# Designing an antibody Fv against a zinc-finger protein

The target is a transcription factor zinc-finger domain-containing protein from Gammaproteobacteria.

Target sequence: MRYRFACSVDEEEDSSMQCPKCYGEMAKVSDDPVRVDQCSECHGLYFAQLDRQILEEIGSDTEIDSGDESLGAEYNEMVYVDCPKCNKMMDQRLTDNPVHIRFELCTSCHSGFLDAGELRQYMTEEYIEGFRALLPGE

Starting Fv, numbered sequentially along its heavy (H:) and light (L:) chains: VH: QVQLQESGPGLVKPSQTLSLTCSFSGFSDSPTSHIDGWIRQPSGKGLEWLAYIFSFGSKYYNPSLKSRLTISKDTSKNQVSLKITSVTAADTAVYFCAREEDPKLDYWGQGTLVTVSS VL: DIQMTQSTSSLSASVGDRVTITCRASQRIFSYLAWYQQKPGKAVKLLIYYASSLASGVPSRFSGSGSGTDYTLTISSLQQEDFATYFCQQLFSILLTFGQGTKLEIK

This is the structural model for those sequences.
Amino acid sequence: MRYRFACSVDEEEDSSMQCPKCYGEMAKVSDDPVRVDQCSECHGLYFAQLDRQILEEIGSDTEIDSGDESLGAEYNEMVYVDCPKCNKMMDQRLTDNPVHIRFELCTSCHSGFLDAGELRQYMTEEYIEGFRALLPGE
Amino acid sequence: QVQLQESGPGLVKPSQTLSLTCSFSGFSDSPTSHIDGWIRQPSGKGLEWLAYIFSFGSKYYNPSLKSRLTISKDTSKNQVSLKITSVTAADTAVYFCAREEDPKLDYWGQGTLVTVSS
Amino acid sequence: DIQMTQSTSSLSASVGDRVTITCRASQRIFSYLAWYQQKPGKAVKLLIYYASSLASGVPSRFSGSGSGTDYTLTISSLQQEDFATYFCQQLFSILLTFGQGTKLEIK
């Protein structure tokens, strides 16, 4: 009996996700507590799920947000950002009170996109209550 | 069956507050990402959008008019409202409401004329 | 602010003509551009989204093209019902600015 067929050639689909903002190549940077991918071009982070429970599980561990804030800055104002899972526009979550917070969230699957540096900033004491308020519950 | 309908005063005196309401019918109550907004067109001129509100309540205002504008949403009545304070003759226009659920799906009302005149 | 310029304010044509309407953005908008049709007393109608995708229910004689800063709406064989004003709009930045419009009139 011969085993000539390995299906490994067709198993690259998960590694080929494009950044929803700049279309750059995405690479996985975490699976715990949820899958997170980082764009090689703008360094933005895509969370497979971003809600209040995920936020609690991340805690103060923001090391996955390793990117340079200045990369992709031209895309920070982008308003029509499609969810790569649902192929529909993500919602803009925005507040200016008491601090400015803005990020994208899919209302269908609760995936989220944070620009480089935003996780580091929004998880700080000054921002965390505002950030948490903009996320869905569990 | 999907419809947007503007409701407004027709005539407003200078210095008063202009109030507009957009009523939505035929849309699902399920939360989907969308933008509800207000656009105006003075007679013989182009389109100028004024303000919009995102699904979960975040608001954005045209910076040139921001100090005079207030947008609000009443989900129990399926309505989005706009107020413009301290109106002048320059605020005379047709006012449209619109919803964009996706760059490929948008809905516009028929427009309502508002005249600012003594 | 991203400014949208339609260099031609008015264009005359006959039924059956091929018509091209242009729109220029003051910076790159990465094909986040829509085309709209407006007739007096009618709701504004979306024709093209993402620069080149045809909206549902829009006749195939309408097409869009372009990239970067320069975008084009084409009507391949003009029909009587196509005489209207056409606007472009950028959807890249949150300000969502419109072009000033191009009125298409019967020659």
């Amino acid at each position: 009996m011969r085993y000539r067929f390995a299906c490994s050639v067709d198993e690259e689909e998960d590694s080929s996700m494009q950044c929803p903002k700049c279309y750059g190549e995405m690479a996985k940077v975490s699976d715990d507590p949820v899958r997170v991918d980082q764009c090689s071009e703008c360094h933005g982070l895509y969370f497979a799920q971003l809600d209040r429970q995920i936020l609690e599980e991340i805690g103060s561990d923001t090391e996955i947000d390793s990117g340079d804030e200045s990369l992709g800055a031209e895309y920070n104002e982008m308003v029509y950002v499609d969810c790569p899972k649902c192929n529909k526009m993500m919602d803009q979550r925005l507040t200016d009170n008491p601090v400015h917070i803005r990020f994208e969230l899919c209302t269908s699957c609760h995936s989220g996109f944070l620009d480089a540096g935003e996780l580091r900033q929004y998880m700080t004491e000054e921002y965390i209550e505002g950030f948490r308020a903009l996320l869905p519950g569990e | 069956q999907v419809q947007l309908q503007e409701s407004g005063p027709g005539l407003v005196k200078p210095s008063q507050t202009l109030s507009l309401t957009c009523s939505f019918s035929g849309f699902s109550d399920s939360p989907t990402s969308h933008i509800d907004g207000w656009i105006r067109q003075p007679s013989g001129k182009g389109l100028e959008w004024l303000a919009y509100i995102f699904s979960f309540g975040s608001k954005y205002y045209n910076p040139s008019l921001k100090s005079r504008l207030t947008i609000s949403k009443d989900t129990s009545k399926n309505q989005v409202s706009l107020k413009i304070t301290s109106v002048t003759a320059a605020d005379t226009a047709v006012y449209f409401c619109a919803r964009e659920e996706d760059p490929k799906l948008d809905y516009w009302g028929q427009g309502t004329l508002v005249t600012v005149s003594s | 602010d991203i400014q949208m310029t339609q260099s031609t304010s008015s264009l005359s044509a006959s039924v059956g003509d091929r018509v091209t309407i242009t729109c220029r953005a003051s910076q790159r908008i990465f094909s986040y551009l829509a085309w709209y049709q407006q007739k007096p007393g009618k709701a504004v109608k979306l024709l093209i989204y993402y620069a080149s995708s045809l909206a549902s229910g829009v006749p195939s004689r309408f097409s869009g093209s372009g990239s970067g800063t320069d975008y084009t709406l084409t009507i391949s064989s003009l029909q009587q019902e196509d005489f209207a004003t056409y606007f472009c709009q950028q959807l890249f930045s949150i300000l969502l600015t419109f072009g000033q419009g191009t009125k298409l009139e019967i020659k």

All structures and binding outcomes here are computed predictions, not laboratory measurements.

## The target's strand at Gln92 and loop at Met78

Which way does binding move with H:Ser58Glu? It is predicted to deteriorate. In the starting design, our first baseline, this CDR-H2 serine hydrogen-bonds to the backbone of Gln92 and Leu94 and rests against Leu94 (residues without a prefix are the target's). The variant cannot be placed reliably, but glutamate is probably too long for this spot and lacks serine's donor hydroxyl. The serine stays.

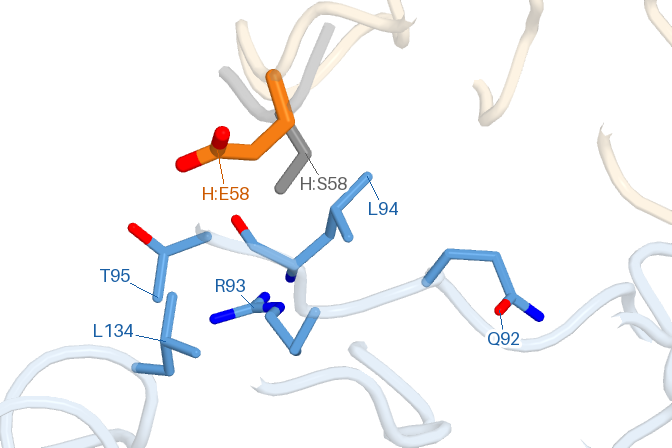
H:Ser58Glu beside target Gln92, Arg93 and Leu94, with the old side chain gray, the new one orange and target residues blue. The close-ups each come from a single predicted structure, whose polar contacts are dashed; a bond that most other predictions lack is treated as absent in the text.

Does H:Ser58Phe, together with H:Asp102Glu, raise, lower or preserve binding? The pair lowers predicted binding sharply, leaves the pose uncertain and is dropped. H:Asp102 in CDR-H3 only grazes Asn87 and Lys88, so suspicion falls on the loss of the serine's hydrogen bonds, as in the previous trial. The two changes are not separated, however.

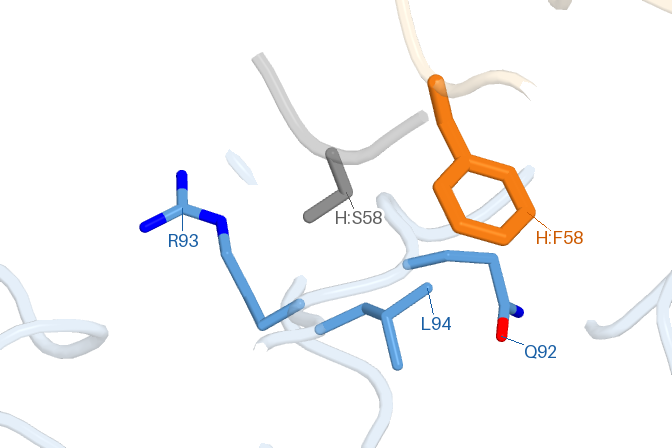
H:Ser58Phe with target Gln92, Arg93 and Leu94.

What is the effect of L:Ser93Leu with L:Ile94Tyr? Positive, by prediction. In CDR-L3, the serine only brushes Glu77 and Val79, whereas leucine settles against Glu77 and Met78. The isoleucine lies against Val79 and Arg102, while tyrosine meets Glu77 and forms a backbone-to-backbone hydrogen bond with it. L:Leu96 also gains contact with Val79, though L:Tyr32 loses its packing with Tyr80. The loops seem to fit more closely, but neither change can claim the credit alone. Both enter the baseline.

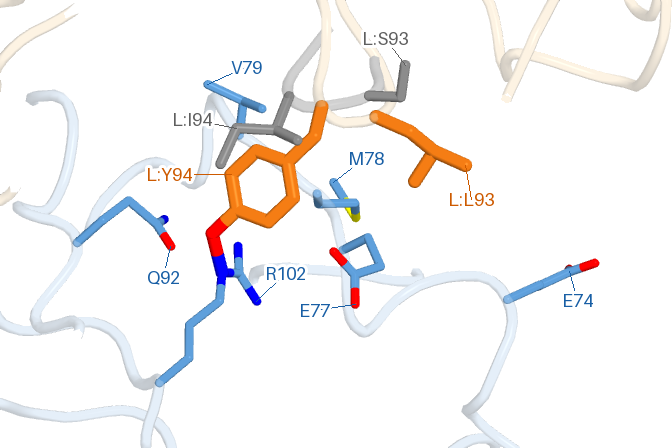
L:Ser93Leu and L:Ile94Tyr with target Glu77, Met78, Val79 and Arg102.

Is the interaction likely to be reinforced by L:Leu93Phe? No, it is predicted to be badly undermined. With no dependable pose for the variant, we can only infer that a broad, rigid ring does not fit where leucine meets Glu77 and Met78. Leucine is kept.

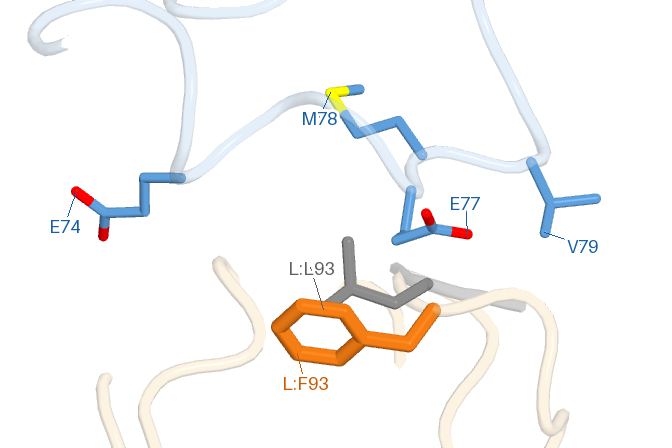
L:Leu93Phe with target Glu74, Glu77, Met78 and Val79.

## The patch around Asp91 and Thr107

Does H:Phe56Tyr hurt binding? No, predicted binding is essentially unchanged. This CDR-H2 phenylalanine lies against Asp91, Arg93 and Thr107. Tyrosine keeps Asp91 and Thr107 but not Arg93, and elsewhere H:Pro103 picks up contact with Tyr80. The added hydroxyl finds no hydrogen-bond partner on the target, which may be why it brings nothing. The baseline stands.

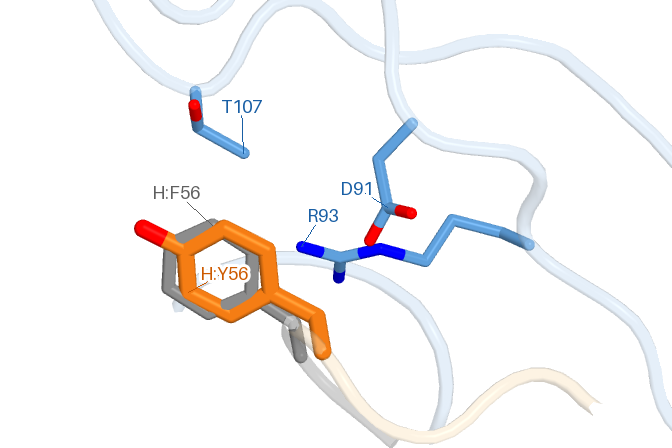
H:Phe56Tyr with target Asp91, Arg93 and Thr107.

If the H:Ser33Asn variant were built, would it beat the baseline? Most likely yes, and by a large predicted margin. Both serine and asparagine at this CDR-H1 position touch Met89 and hydrogen-bond to its backbone and to Thr107. Nearby, H:Ser58 gains packing with Leu94, while H:Ile35 loses it with Met89. The longer amide may reach the same partners with better geometry, but the contacts do not explain so large a gain. Asparagine joins the baseline.

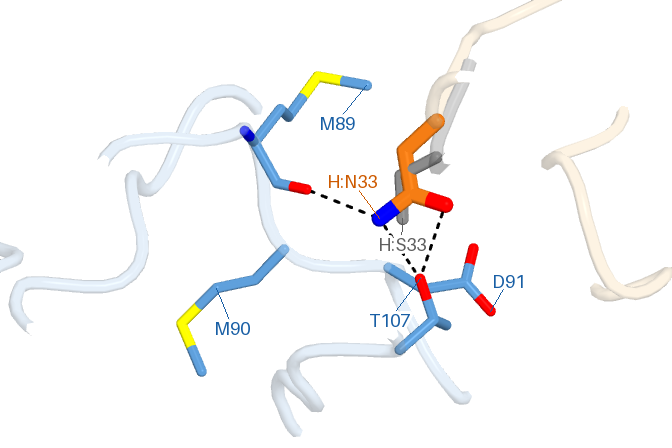
H:Ser33Asn with target Met89, Met90, Asp91 and Thr107.

In which direction do H:Phe56Arg and L:Arg28Lys together take binding? Steeply downward, in the prediction. The baseline has the phenylalanine against Asp91 and Thr107, and L:Arg28 of CDR-L1 in a salt bridge with Glu74. The variant has no trustworthy pose. An arginine at H:56 might be repelled by nearby Arg93, or the shorter lysine might reach Glu74 poorly. Either change could be responsible, and neither is kept.

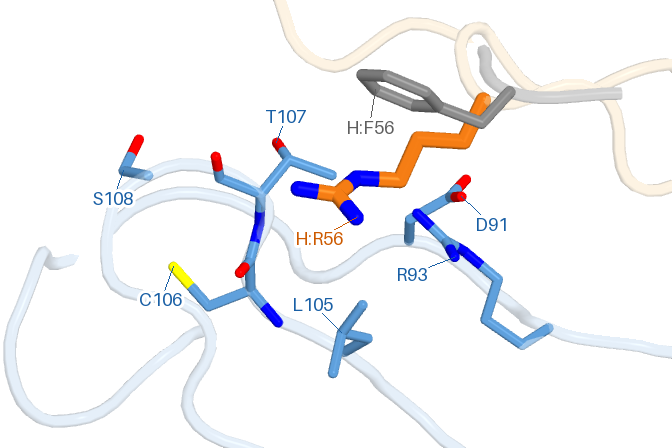
H:Phe56Arg laid onto the earlier design's pose, with target Asp91, Arg93 and Thr107.

## The loop from Met78 to Tyr80

Does H:Glu100Gly raise, lower or preserve binding? It is predicted to lower it greatly. This CDR-H3 glutamate hydrogen-bonds to Tyr80, and glycine has no side chain to do the same. Glycine may also loosen the loop, although the variant's placement is too uncertain to tell. Glutamate remains.

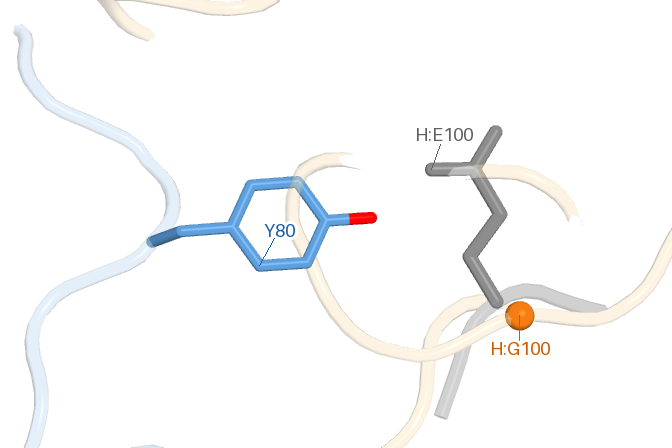
H:Glu100Gly laid onto the earlier design's pose, with target Tyr80.

What does L:Tyr32Phe do to binding? The computed effect is neutral. Either ring at this CDR-L1 position leans on Met78, so the hydroxyl appears dispensable. H:Asn33 loses its packing with Met89, with no evident net cost. The baseline keeps tyrosine.

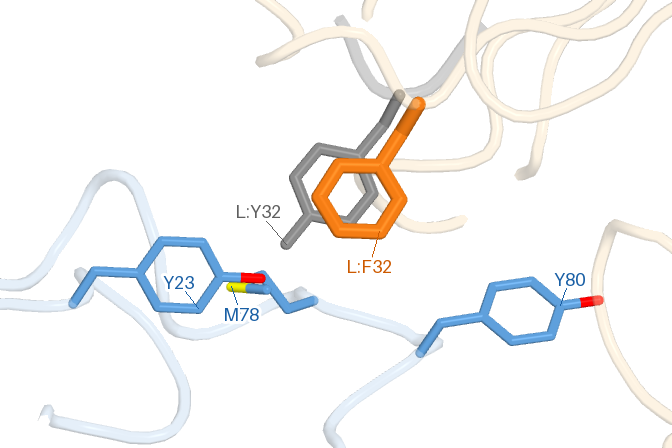
L:Tyr32Phe with target Tyr23, Met78 and Tyr80.

Is L:Phe92Met likely to reinforce the interaction? No, it is expected to undermine it severely. This CDR-L3 phenylalanine sits against Tyr75 and Met78 while its backbone hydrogen-bonds to that of Val79. Methionine is also hydrophobic, yet gives no reliable pose. A flexible chain is probably a poor substitute for a flat ring here, and the ring stays.

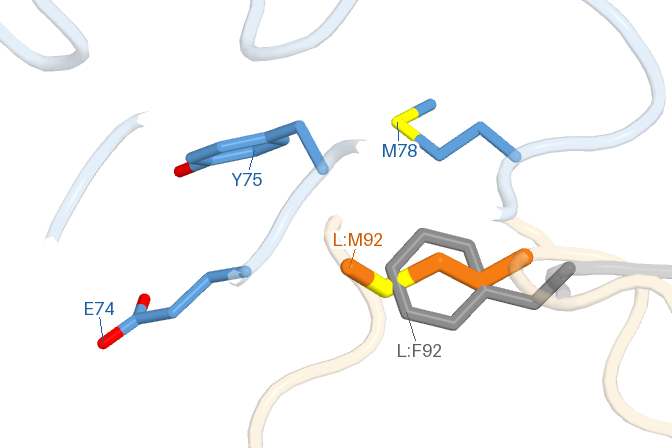
L:Phe92Met with target Glu74, Tyr75 and Met78.

Does L:Leu96Pro hurt binding? Yes, the predicted damage is large. Leucine, late in CDR-L3, touches Val79, whereas proline makes no lasting contact with the target. Proline also restricts the backbone and could distort the loop. A contact gained between H:Ile35 and Met89 does not compensate, so the change is discarded.

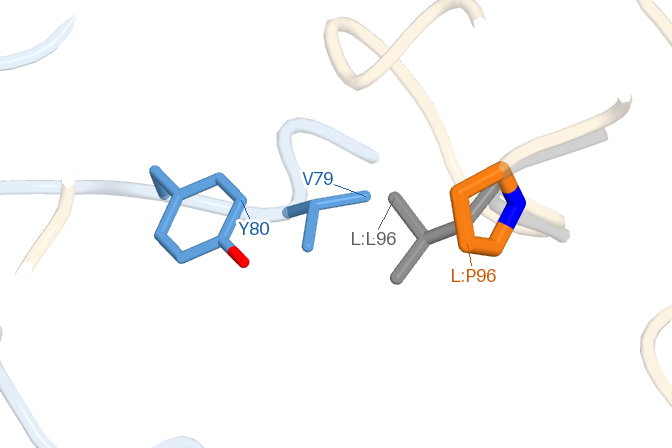
L:Leu96Pro with target Val79 and Tyr80.

## From Asp91 across to Tyr75

Would an H:Phe56Gly variant outdo the baseline? Most likely yes, as its predicted binding is better. The ring's packing against Asp91 and Thr107 gives way to a hydrogen bond from the glycine backbone to Asp91. H:Phe54 gains contact with Leu94, while H:Asn33 loses packing with Met89. Removing the side chain plausibly lets CDR-H2 bring its backbone up to the aspartate, a polar residue better suited to a hydrogen bond than to either aromatic ring. Glycine is carried forward.

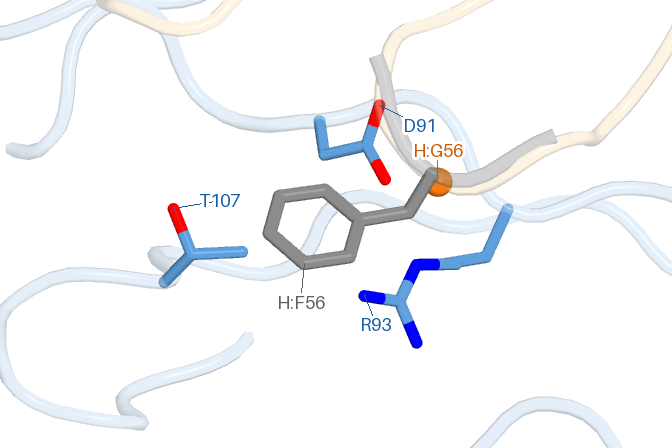
H:Phe56Gly with target Asp91, Arg93 and Thr107.

Which way does binding go with H:Pro103Leu and L:Leu96Phe? It is predicted to deteriorate greatly. Leucine at H:103 in CDR-H3 keeps proline's contact with Tyr80 and adds Arg2. Phenylalanine at L:96 keeps Val79 and adds Tyr80, and L:Tyr32 gains Met78 and Tyr80. These added contacts do not explain the loss. Crowding around Tyr80 or the loss of proline's rigidity might, but the trial cannot distinguish them. Both changes are dropped.

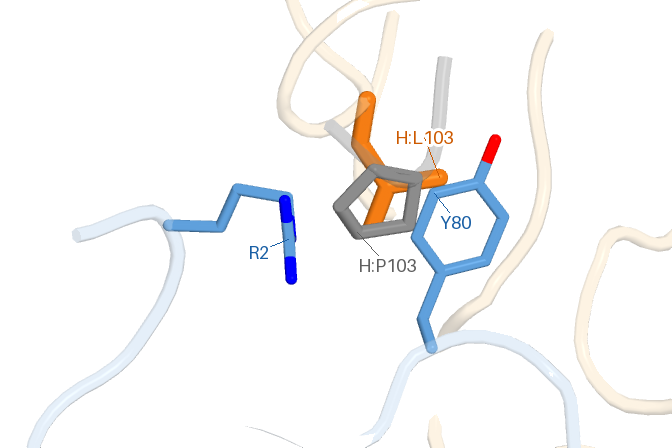
H:Pro103Leu with target Arg2 and Tyr80.

Is binding raised, lowered or preserved by L:Phe92Val? It is lowered substantially in the prediction. Valine retains the backbone hydrogen bond with Val79 but loses Tyr75 and Met78. L:Phe30 also parts from Tyr75, L:Leu93 from Met78 and H:Ile35 from Tyr80. New contacts of H:Asn33 with Met89, H:Phe54 with Val79 and L:Tyr94 with Met78 do not make up the difference. As with methionine, hydrophobicity alone seems insufficient, and phenylalanine is retained.

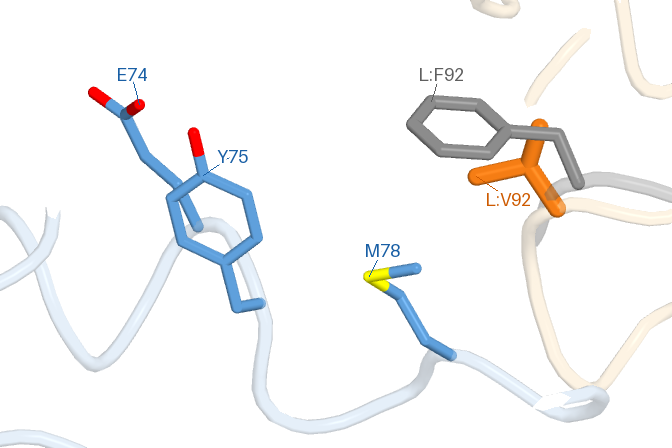
L:Phe92Val with target Glu74, Tyr75 and Met78.

What verdict describes the effect of L:Tyr32Leu? Neutral, as modelled. In this baseline the tyrosine only skims Met78 and Tyr80, and leucine just reaches Arg4. Together with the phenylalanine trial, this suggests a tolerant position at the rim of the interface. The baseline is unchanged.

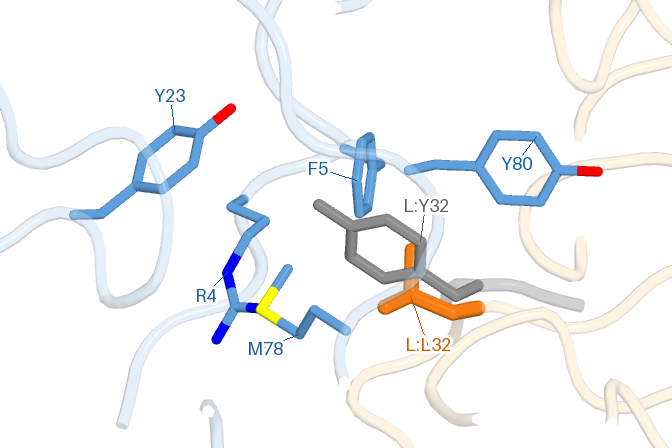
L:Tyr32Leu with target Arg4, Tyr23, Met78 and Tyr80.

Is the interaction likely to be reinforced by L:Tyr94Phe? No, it is predicted to stay about as it is. Phenylalanine keeps the backbone hydrogen bond with Glu77 and the contacts with Val79 and Arg102. It stops packing against Glu77 and trades tyrosine's hydrogen bond to Gln92 for simple contact. The hydroxyl seems to matter little, though tyrosine stays in the baseline.

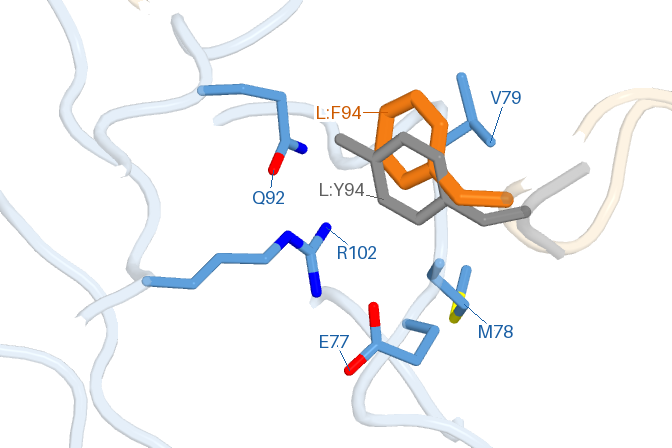
L:Tyr94Phe with target Glu77, Val79, Gln92 and Arg102.

## The whole interface

The best design carries H:Ser33Asn, H:Phe56Gly, L:Ser93Leu and L:Ile94Tyr. It is predicted to bind far better than the starting Fv, and its interface is modelled with confidence.

Final sequence: VH: QVQLQESGPGLVKPSQTLSLTCSFSGFSDSPTNHIDGWIRQPSGKGLEWLAYIFSGGSKYYNPSLKSRLTISKDTSKNQVSLKITSVTAADTAVYFCAREEDPKLDYWGQGTLVTVSS VL: DIQMTQSTSSLSASVGDRVTITCRASQRIFSYLAWYQQKPGKAVKLLIYYASSLASGVPSRFSGSGSGTDYTLTISSLQQEDFATYFCQQLFLYLLTFGQGTKLEIK

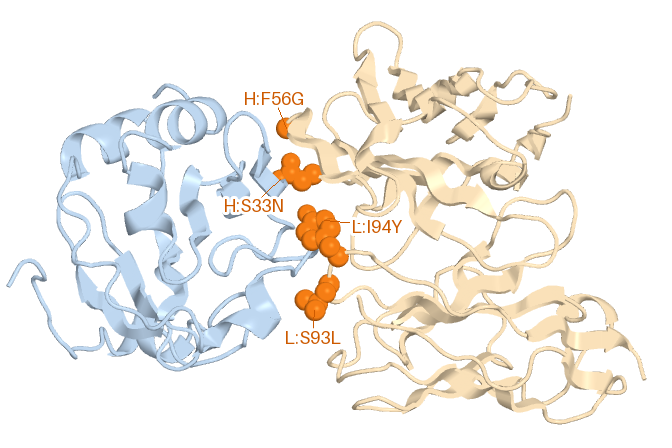
The whole final complex, with the target pale blue, the binder pale orange and side chains that differ from the start as orange spheres.

Along the target's stretch from Met89 to Leu94, the predictions favor compact residues that form hydrogen bonds. These are asparagine at H:33 for Met89 and Thr107, glycine at H:56 for a backbone approach to Asp91, and serine at H:58 for the backbone of Gln92 and Leu94.

From Tyr75 to Tyr80, they favor closely fitted hydrophobic side chains, supported by backbone pairing. Phenylalanine at L:92 covers Tyr75 and Met78, and leucine at L:96 meets Val79. Leucine at L:93 and tyrosine at L:94 are favored as a pair, with phenylalanine serving about equally at L:94. Glutamate at H:100 supplies a polar partner for Tyr80, while L:32 accepts tyrosine, phenylalanine or leucine.

The predictions argue against glutamate at H:58, glycine at H:100, methionine or valine at L:92, phenylalanine at L:93 and proline at L:96. They also disfavor three pairs whose members are not tested separately: H:Ser58Phe with H:Asp102Glu, H:Phe56Arg with L:Arg28Lys, and H:Pro103Leu with L:Leu96Phe. Overall, they favor well-placed hydrogen bonds and matched shape over extra contact for its own sake.